Side-chain swaps in a minibinder for a Rhizoctonia solani protein

The target is a DRBM domain-containing protein from Rhizoctonia solani.

Target sequence: MSRQPDPVMTLNNILQRQGRTNALLWKETSAGPAHDPTWTVTAFIDRVEYGYGICTRKMDARQEAARKALEALMLVEMTDRL

Starting binder sequence: MLSSAERKATRLIISALLDYVLYVLRRGRKKGVPISPSLARSQKNKIYDKYKGLLTDEEAEEVREQMNKDVDEFLREAQ

Computed backbone of the complex, before any changes:
């Protein structure tokens, strides 16, 4: 079985094809003790919140944020085609 | 510049487009897609900005107020 596609890379590639290379921004915050942190990562496209992830590892939270943002982006792209 | 009839048609188009967008967002939300307030408002703003110049200032403000009410209702449904 091949690995799952990298959702951060997929999101960047989609935005690059749309001519929106600089539209994606991340907000990363942590809470809790340093030895057991909780990371919240939020994806913004053109200053609009598209998704977030919450995980004990920042990289995993970013992956989840990207996955959620992809779902929202695909949804709103449907409305733009009409 | 547009006639009164044409501006009335424009307002109906705006209403129908927002109804369609909110319908799509509702279906996505039911399937677990995150729909933030800023996402919903950005979709409303895209429609409004595309058509507001075809209306008088008074008509555009009336449309904007109604669109805001419709989006606010959509957001309350998620509570």
């Amino acid at each position: 079985m091949s690995r799952q596609p990298d959702p951060v890379m997929t999101l960047n590639n989609i935005l690059q094809r749309q001519g929106r290379t600089n539209a994606l921004l991340w907000k990363e915050t942590s809470a809790g003790p340093a030895h057991d942190p909780t990371w919240t990562v939020t994806a913004f496209i053109d200053r609009v919140e598209y998704g977030y992830g919450i995980c004990t590892r920042k990289m995993d939270a970013r992956q989840e944020a990207a996955r959620k943002a992809l779902e929202a982006l695909m949804l709103v792209e449907m409305t733009d085609r009409l | 510049m547009l006639s009164s009839a044409e501006r009335k048609a424009t307002r109906l188009i705006i209403s129908a487009l927002l109804d369609y967008v909110l319908y799509v967002l509702r279906r996505g939300r039911k399937k677990g897609v995150p729909i933030s307030p800023s996402l919903a408002r950005s979709q409303k703003n895209k429609i409004y900005d595309k058509y507001k110049g075809l209306l008088t200032d008074e008509e555009a403000e009336e449309v904007r107020e109604q669109m805001n009410k419709d989006v606010d209702e959509f957001l309350r449904e998620a509570q």

Every structure and binding effect described here is a computational prediction, not a measurement.

Q: Binder Q43, in the second helix, rests against target V76 and hydrogen-bonds to target T79. Is predicted binding for Q43->S better, worse or a tie?

A: Worse. The mutant cannot be placed reliably on the target. Serine is probably too short to reach that helix.

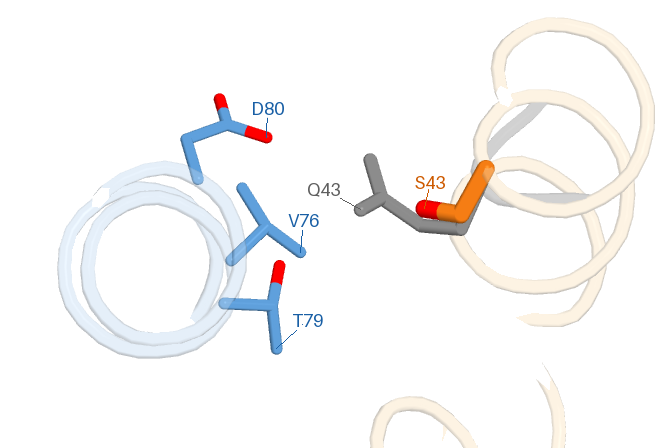
Q43->S laid onto the earlier pose, with the old side chain gray, the new one orange and target V76, T79 and D80 blue. Throughout, dashed lines are the polar contacts of just the one model drawn; the text goes by what most predictions agree on, which may be fewer bonds.

Q: Binder loop residue S36 touches target E49 and hydrogen-bonds to its backbone. Would S36->N be worth keeping?

A: No, predicted binding declines, and no dependable pose emerges. A small hydroxyl may fit this strand better than a longer amide.

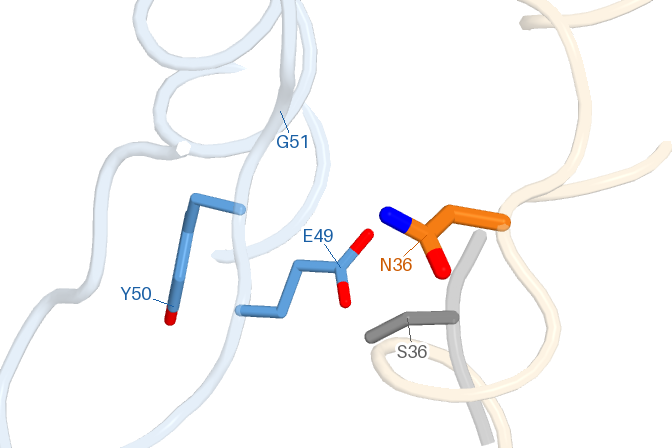
S36->N beside target E49, Y50 and G51.

Q: Binder loop residue V33 nestles against target E71, A72 and L75. Is the target expected to be bound less tightly after V33->R?

A: Yes, less tightly. The pose is uncertain, but long, charged arginine plausibly suits this largely nonpolar spot poorly.

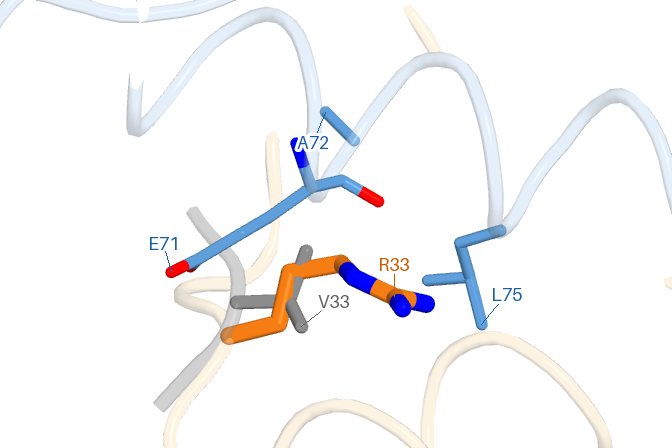
V33->R laid onto the earlier pose, near target E71, A72 and L75.

Q: Binder A9 and L12 make no steady target contact, while S38 touches target V48 and hydrogen-bonds to the target's E49 backbone. Say we make A9->L + L12->K + S38->A: gain, loss or no real change?

A: A predicted loss, with no trustworthy pose. Removing the serine hydroxyl may contribute, but the swaps cannot be separated.

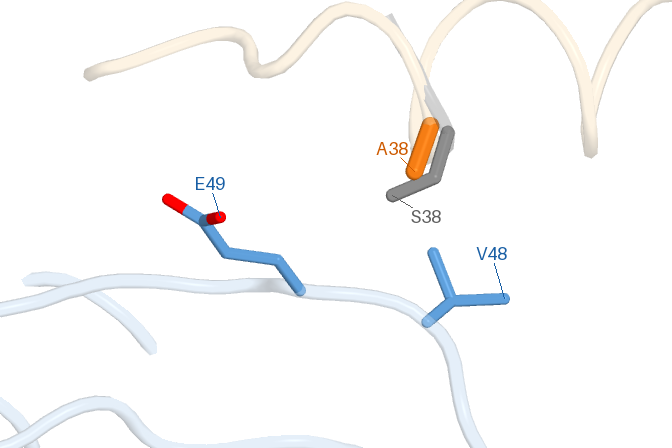
S38->A beside target V48 and E49.

Q: Binder L25, in the first helix, leans on target L75. What is the predicted impact of L25->F on binding?

A: Positive, and this becomes the working design. F25 touches both L75 and V76 of the target, so the ring probably buries more nonpolar surface. Binder V24 also gains target M78, while binder P34 loses its packing against target K68.

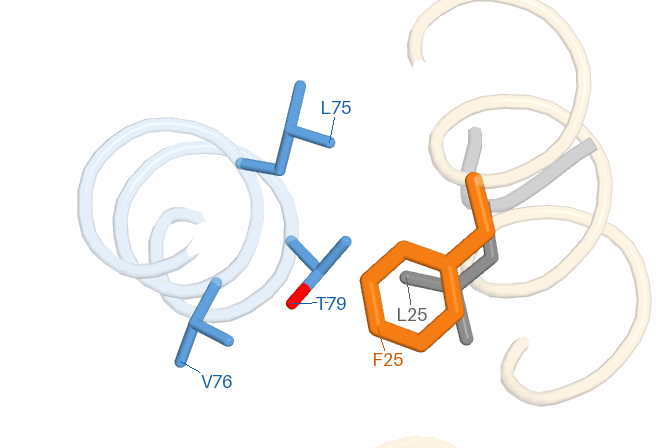
L25->F with target L75, V76 and T79.

Q: Binder L17 touches target L82, binder Y23 has no steady partner, and binder S42 meets target V48. Relative to the working design, should L17->H + Y23->E + S42->A raise or lower predicted binding?

A: Raise it greatly, and all three swaps carry forward. These positions keep the same contacts, and binder Q43 loses its hydrogen bond to target T79. The contacts do not explain the gain, and no single swap can be credited.

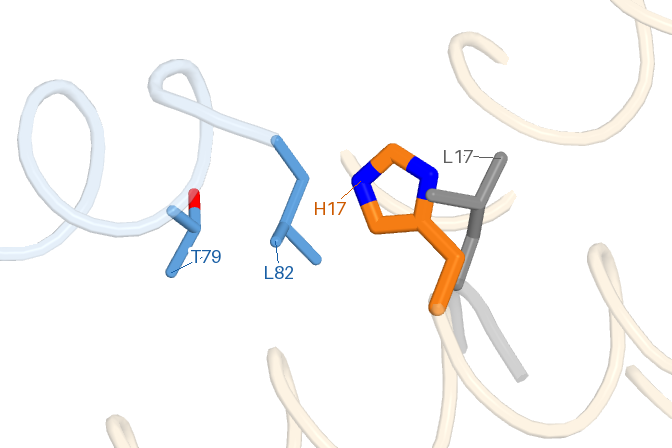
L17->H near target T79 and L82.

Q: Binder F25 covers target L75 and V76. Which tag fits predicted binding for F25->I: better, worse or tie?

A: Far worse. I25 only grazes target L75, suggesting that isoleucine lacks the reach needed here. Binder I35 picks up target A72 and L75, but the backbone of binder G32 loses a hydrogen bond to target K68.

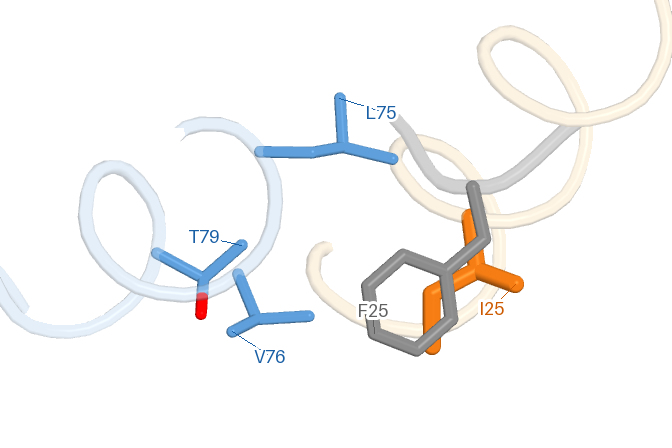
F25->I with target L75, V76 and T79.

Q: Binder K46, in the second helix, forms a salt bridge with target D80. Would K46->A be worth adopting?

A: No, predicted binding falls sharply, and the mutant finds no convincing pose. Alanine cannot pair with aspartate, so the salt bridge probably matters.

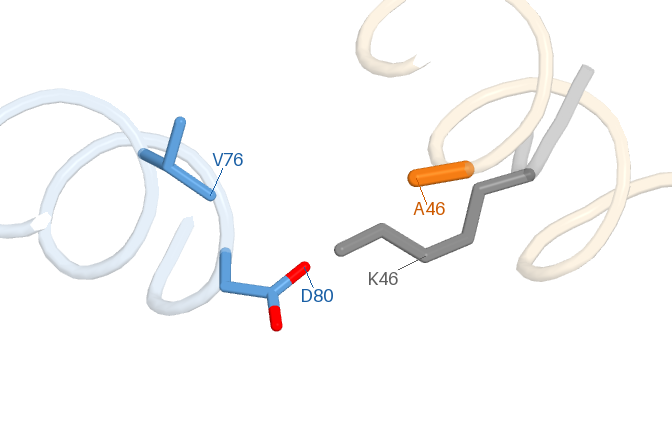
K46->A near target V76 and D80.

Q: Binder L39, in the second helix, sits among target V48, Y50 and V76. Will modelled binding be looser after L39->F?

A: Yes, much looser, with no reliable placement. The space between the target's strand and helix may accept leucine but not a larger, rigid ring.

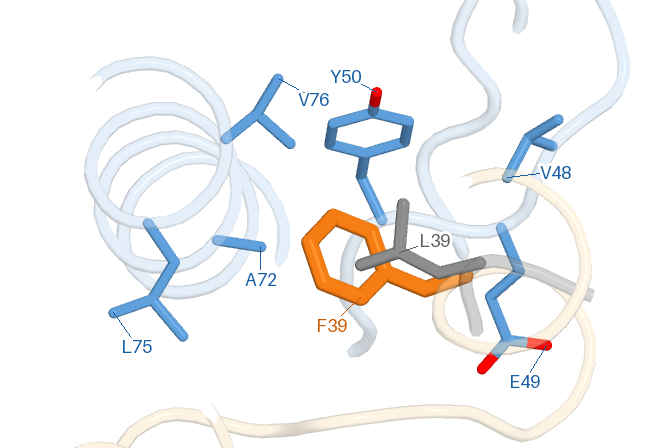
L39->F among target V48, Y50, A72, L75 and V76.

Q: Binder Y20, in the first helix, lies against target T79 and L82. Suppose we introduce Y20->W: gain, loss or no real change?

A: No real change is predicted, so Y20 stays. Tryptophan touches the same residues, and either aromatic side chain seems adequate.

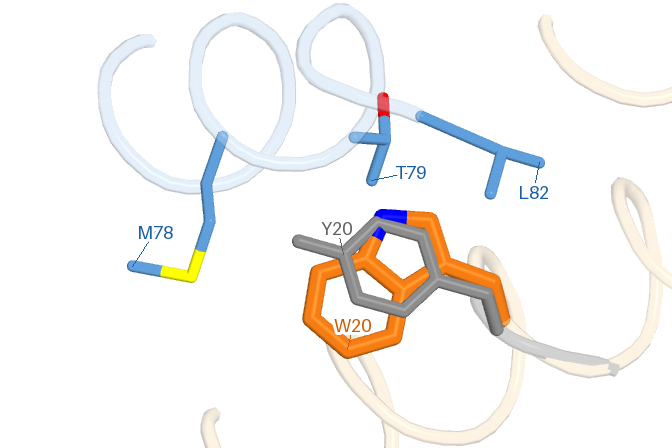
Y20->W with target M78, T79 and L82.

Q: Binder V21 touches target T79, binder S38 hydrogen-bonds to the target's E49 backbone, and binder Q43 meets target V76. What impact would V21->T + S38->L + Q43->G have?

A: A strongly negative one on predicted binding, leaving the pose unresolved. Leucine lacks the hydroxyl, and glycine removes a side chain and can loosen a helix, but blame cannot be assigned individually.

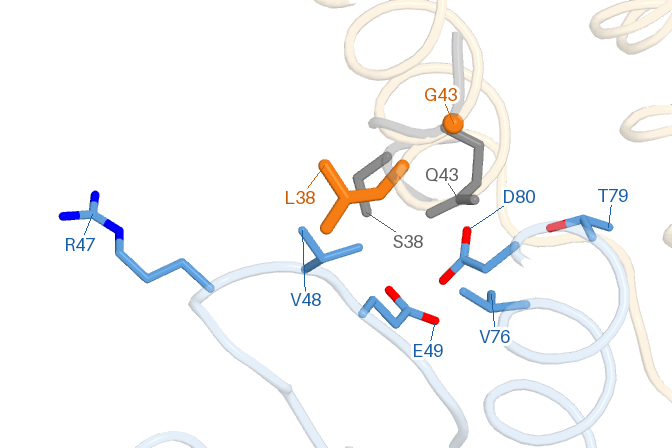
Q43->G and S38->L laid onto the earlier pose, near target V48, E49, V76 and T79.

Q: Binder loop residue P34 only brushes target Y50 and K68. Against the working design, is P34->Y expected to raise or lower binding?

A: Raise it greatly, and Y34 joins the working design. It lies along target E49, G51 and Y52 and hydrogen-bonds to E49. This broad contact with the strand probably outweighs the lost bond between binder G32 and target K68.

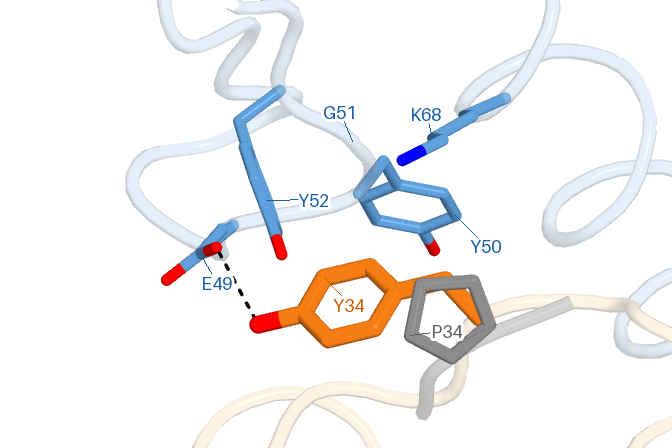
P34->Y with target E49, Y50, G51, Y52 and K68.

Q: Binder Y34 now engages target E49, G51 and Y52. Does Y34->E rate as better, worse or a tie?

A: Worse, by prediction. E34 leaves the strand and forms a salt bridge with target K68, which apparently cannot replace the ring's contacts.

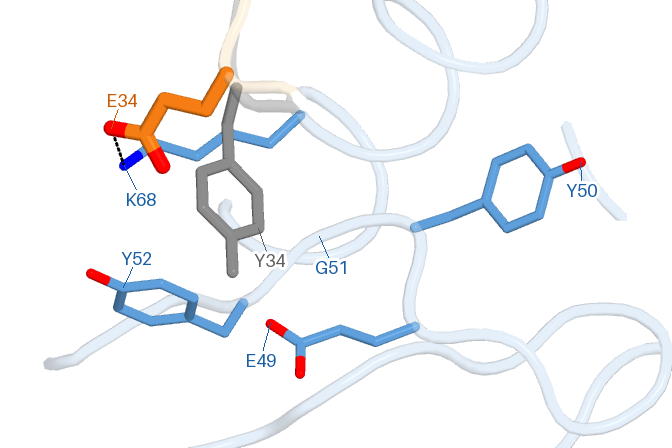
Y34->E with target E49, G51, Y52 and K68.

Q: Binder S36 still hydrogen-bonds to the backbone of target E49. Would S36->V deserve a place in the design?

A: No, computed binding declines. Valine touches target E49 but has no hydroxyl for that bond. Binder Y34 also loses target E49, and binder V33 loses target A72, suggesting that the loop shifts.

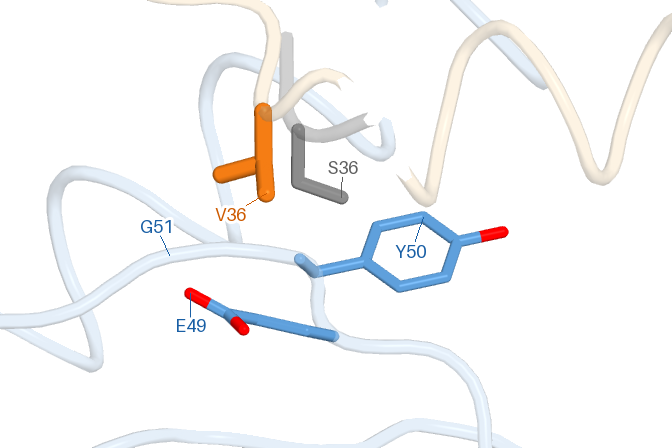
S36->V beside target E49, Y50 and G51.

Q: Starting from that same S36 backbone bond, is looser binding expected from S36->N now that the binder carries Y34?

A: Yes, far looser. N36 hydrogen-bonds to target E49, but no longer to its backbone, and binder Y34 loses target E49 and G51. Serine's short backbone link probably helps seat the tyrosine.

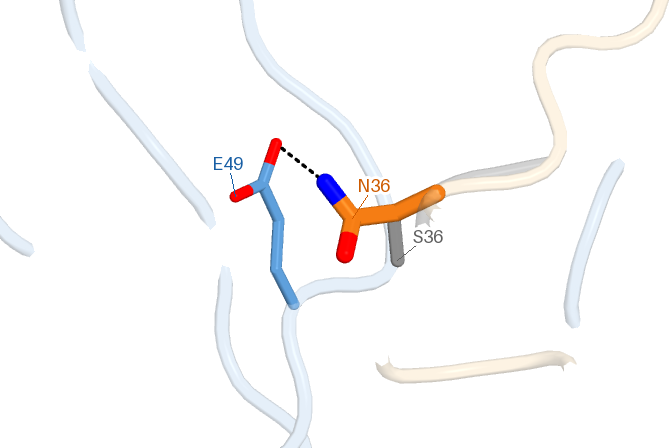
S36->N beside target E49.

Q: Binder S38, in the second helix, also hydrogen-bonds to the target's E49 backbone. Say we build in S38->I: gain, loss or no real change?

A: A predicted loss. I38 rests on target V48 instead, and nonpolar contact seems a poor trade for the hydrogen bond.

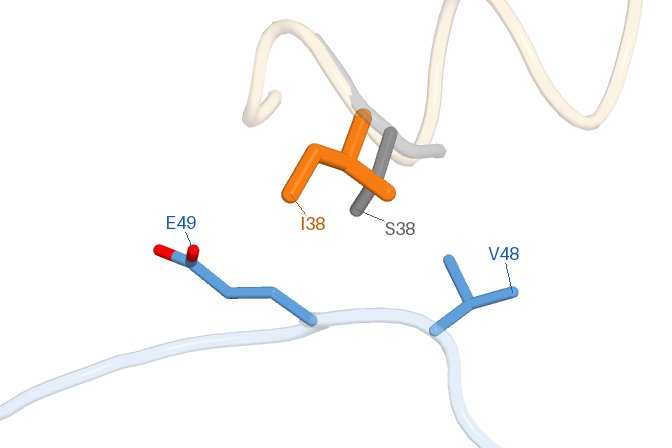
S38->I beside target V48 and E49.

Q: Binder V21 meets target T79, binder Y34 covers target E49, G51 and Y52, and binder S38 holds the target's E49 backbone. How would V21->Y + Y34->M + S38->H affect predicted binding?

A: Very negatively. Y21 keeps target T79 and adds a hydrogen bond to target D80, M34 touches target G51, Y52 and K68, and H38 meets target V48. Losing the hydrogen bonds from positions 34 and 38 to target E49 is a plausible cause, though no swap is isolated.

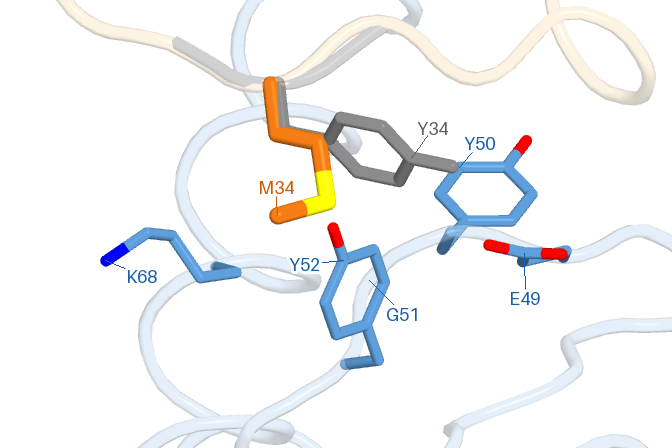
Y34->M with target E49, G51, Y52 and K68.

Q: Binder V33 contacts target E71, A72 and L75. Would V33->I raise or lower predicted binding relative to the working design?

A: Neither, so V33 stays. I33 keeps target E71 and L75 but not A72. A similar branched, nonpolar side chain seems tolerable where arginine is not.

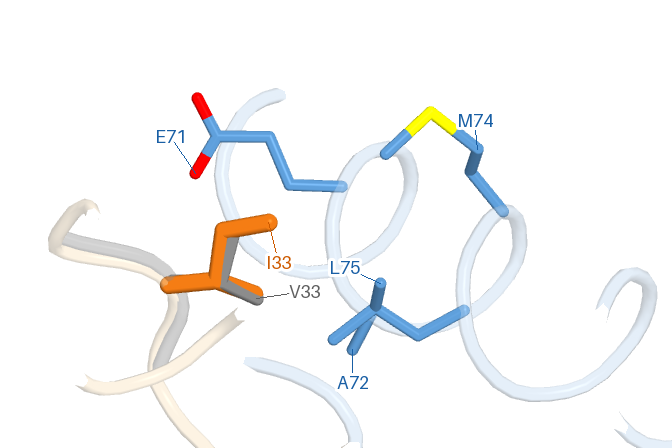
V33->I with target E71, A72, M74 and L75.

Q: Binder V21, in the first helix, presses against target T79. Is V21->T alone better, worse or a tie?

A: A predicted tie, so V21 stays. Threonine keeps the contact, probably because it resembles valine in shape. New hydrogen bonds from binder H17 to the target's T79 backbone and from binder Q43 to target D80 bring no clear benefit. The earlier loss with V21->T + S38->L + Q43->G thus more likely comes from the other swaps, although that mutant lacks Y34.

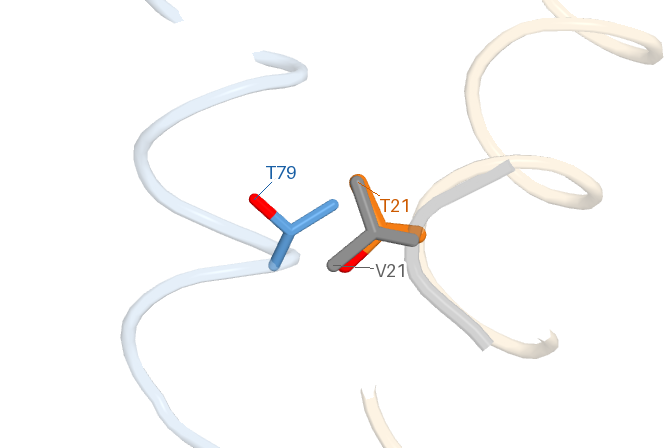
V21->T beside target T79.

The best design overall carries L17->H + Y23->E + L25->F + P34->Y + S42->A and is predicted to bind far better than the start, with a confidently modelled interface.

Final sequence: MLSSAERKATRLIISAHLDYVLEVFRRGRKKGVYISPSLARAQKNKIYDKYKGLLTDEEAEEVREQMNKDVDEFLREAQ

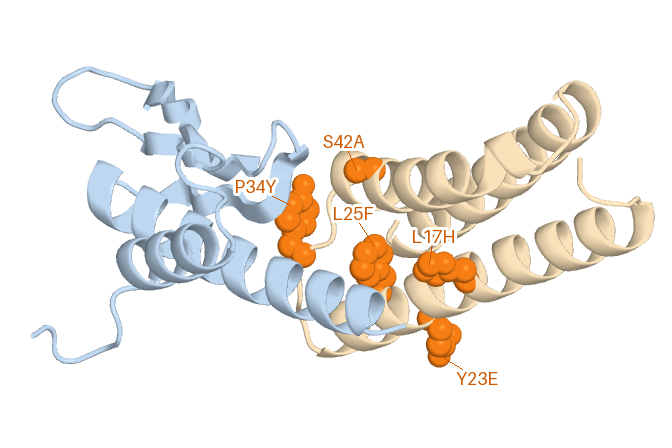
The final complex, with the target pale blue, the binder pale orange and side chains that differ from the start as orange spheres.

Along the target strand from V48 to Y52, the predictions favor tyrosine at binder position 34 and serines at 36 and 38 that hydrogen-bond to the target's E49 backbone. Leucine suits binder position 39, between strand and helix.

Along the target helix, they favor phenylalanine at binder position 25, valine or isoleucine at 33, glutamine at 43, and lysine at 46 opposite target D80. Binder position 20 accepts tyrosine or tryptophan, and 21 valine or threonine. Binder H17, E23 and A42 are supported only as a group.

In the binder, the predictions argue against enlarging either serine or L39, shortening the side chains at 25, 43 or 46, and placing arginine at 33 or glutamate at 34.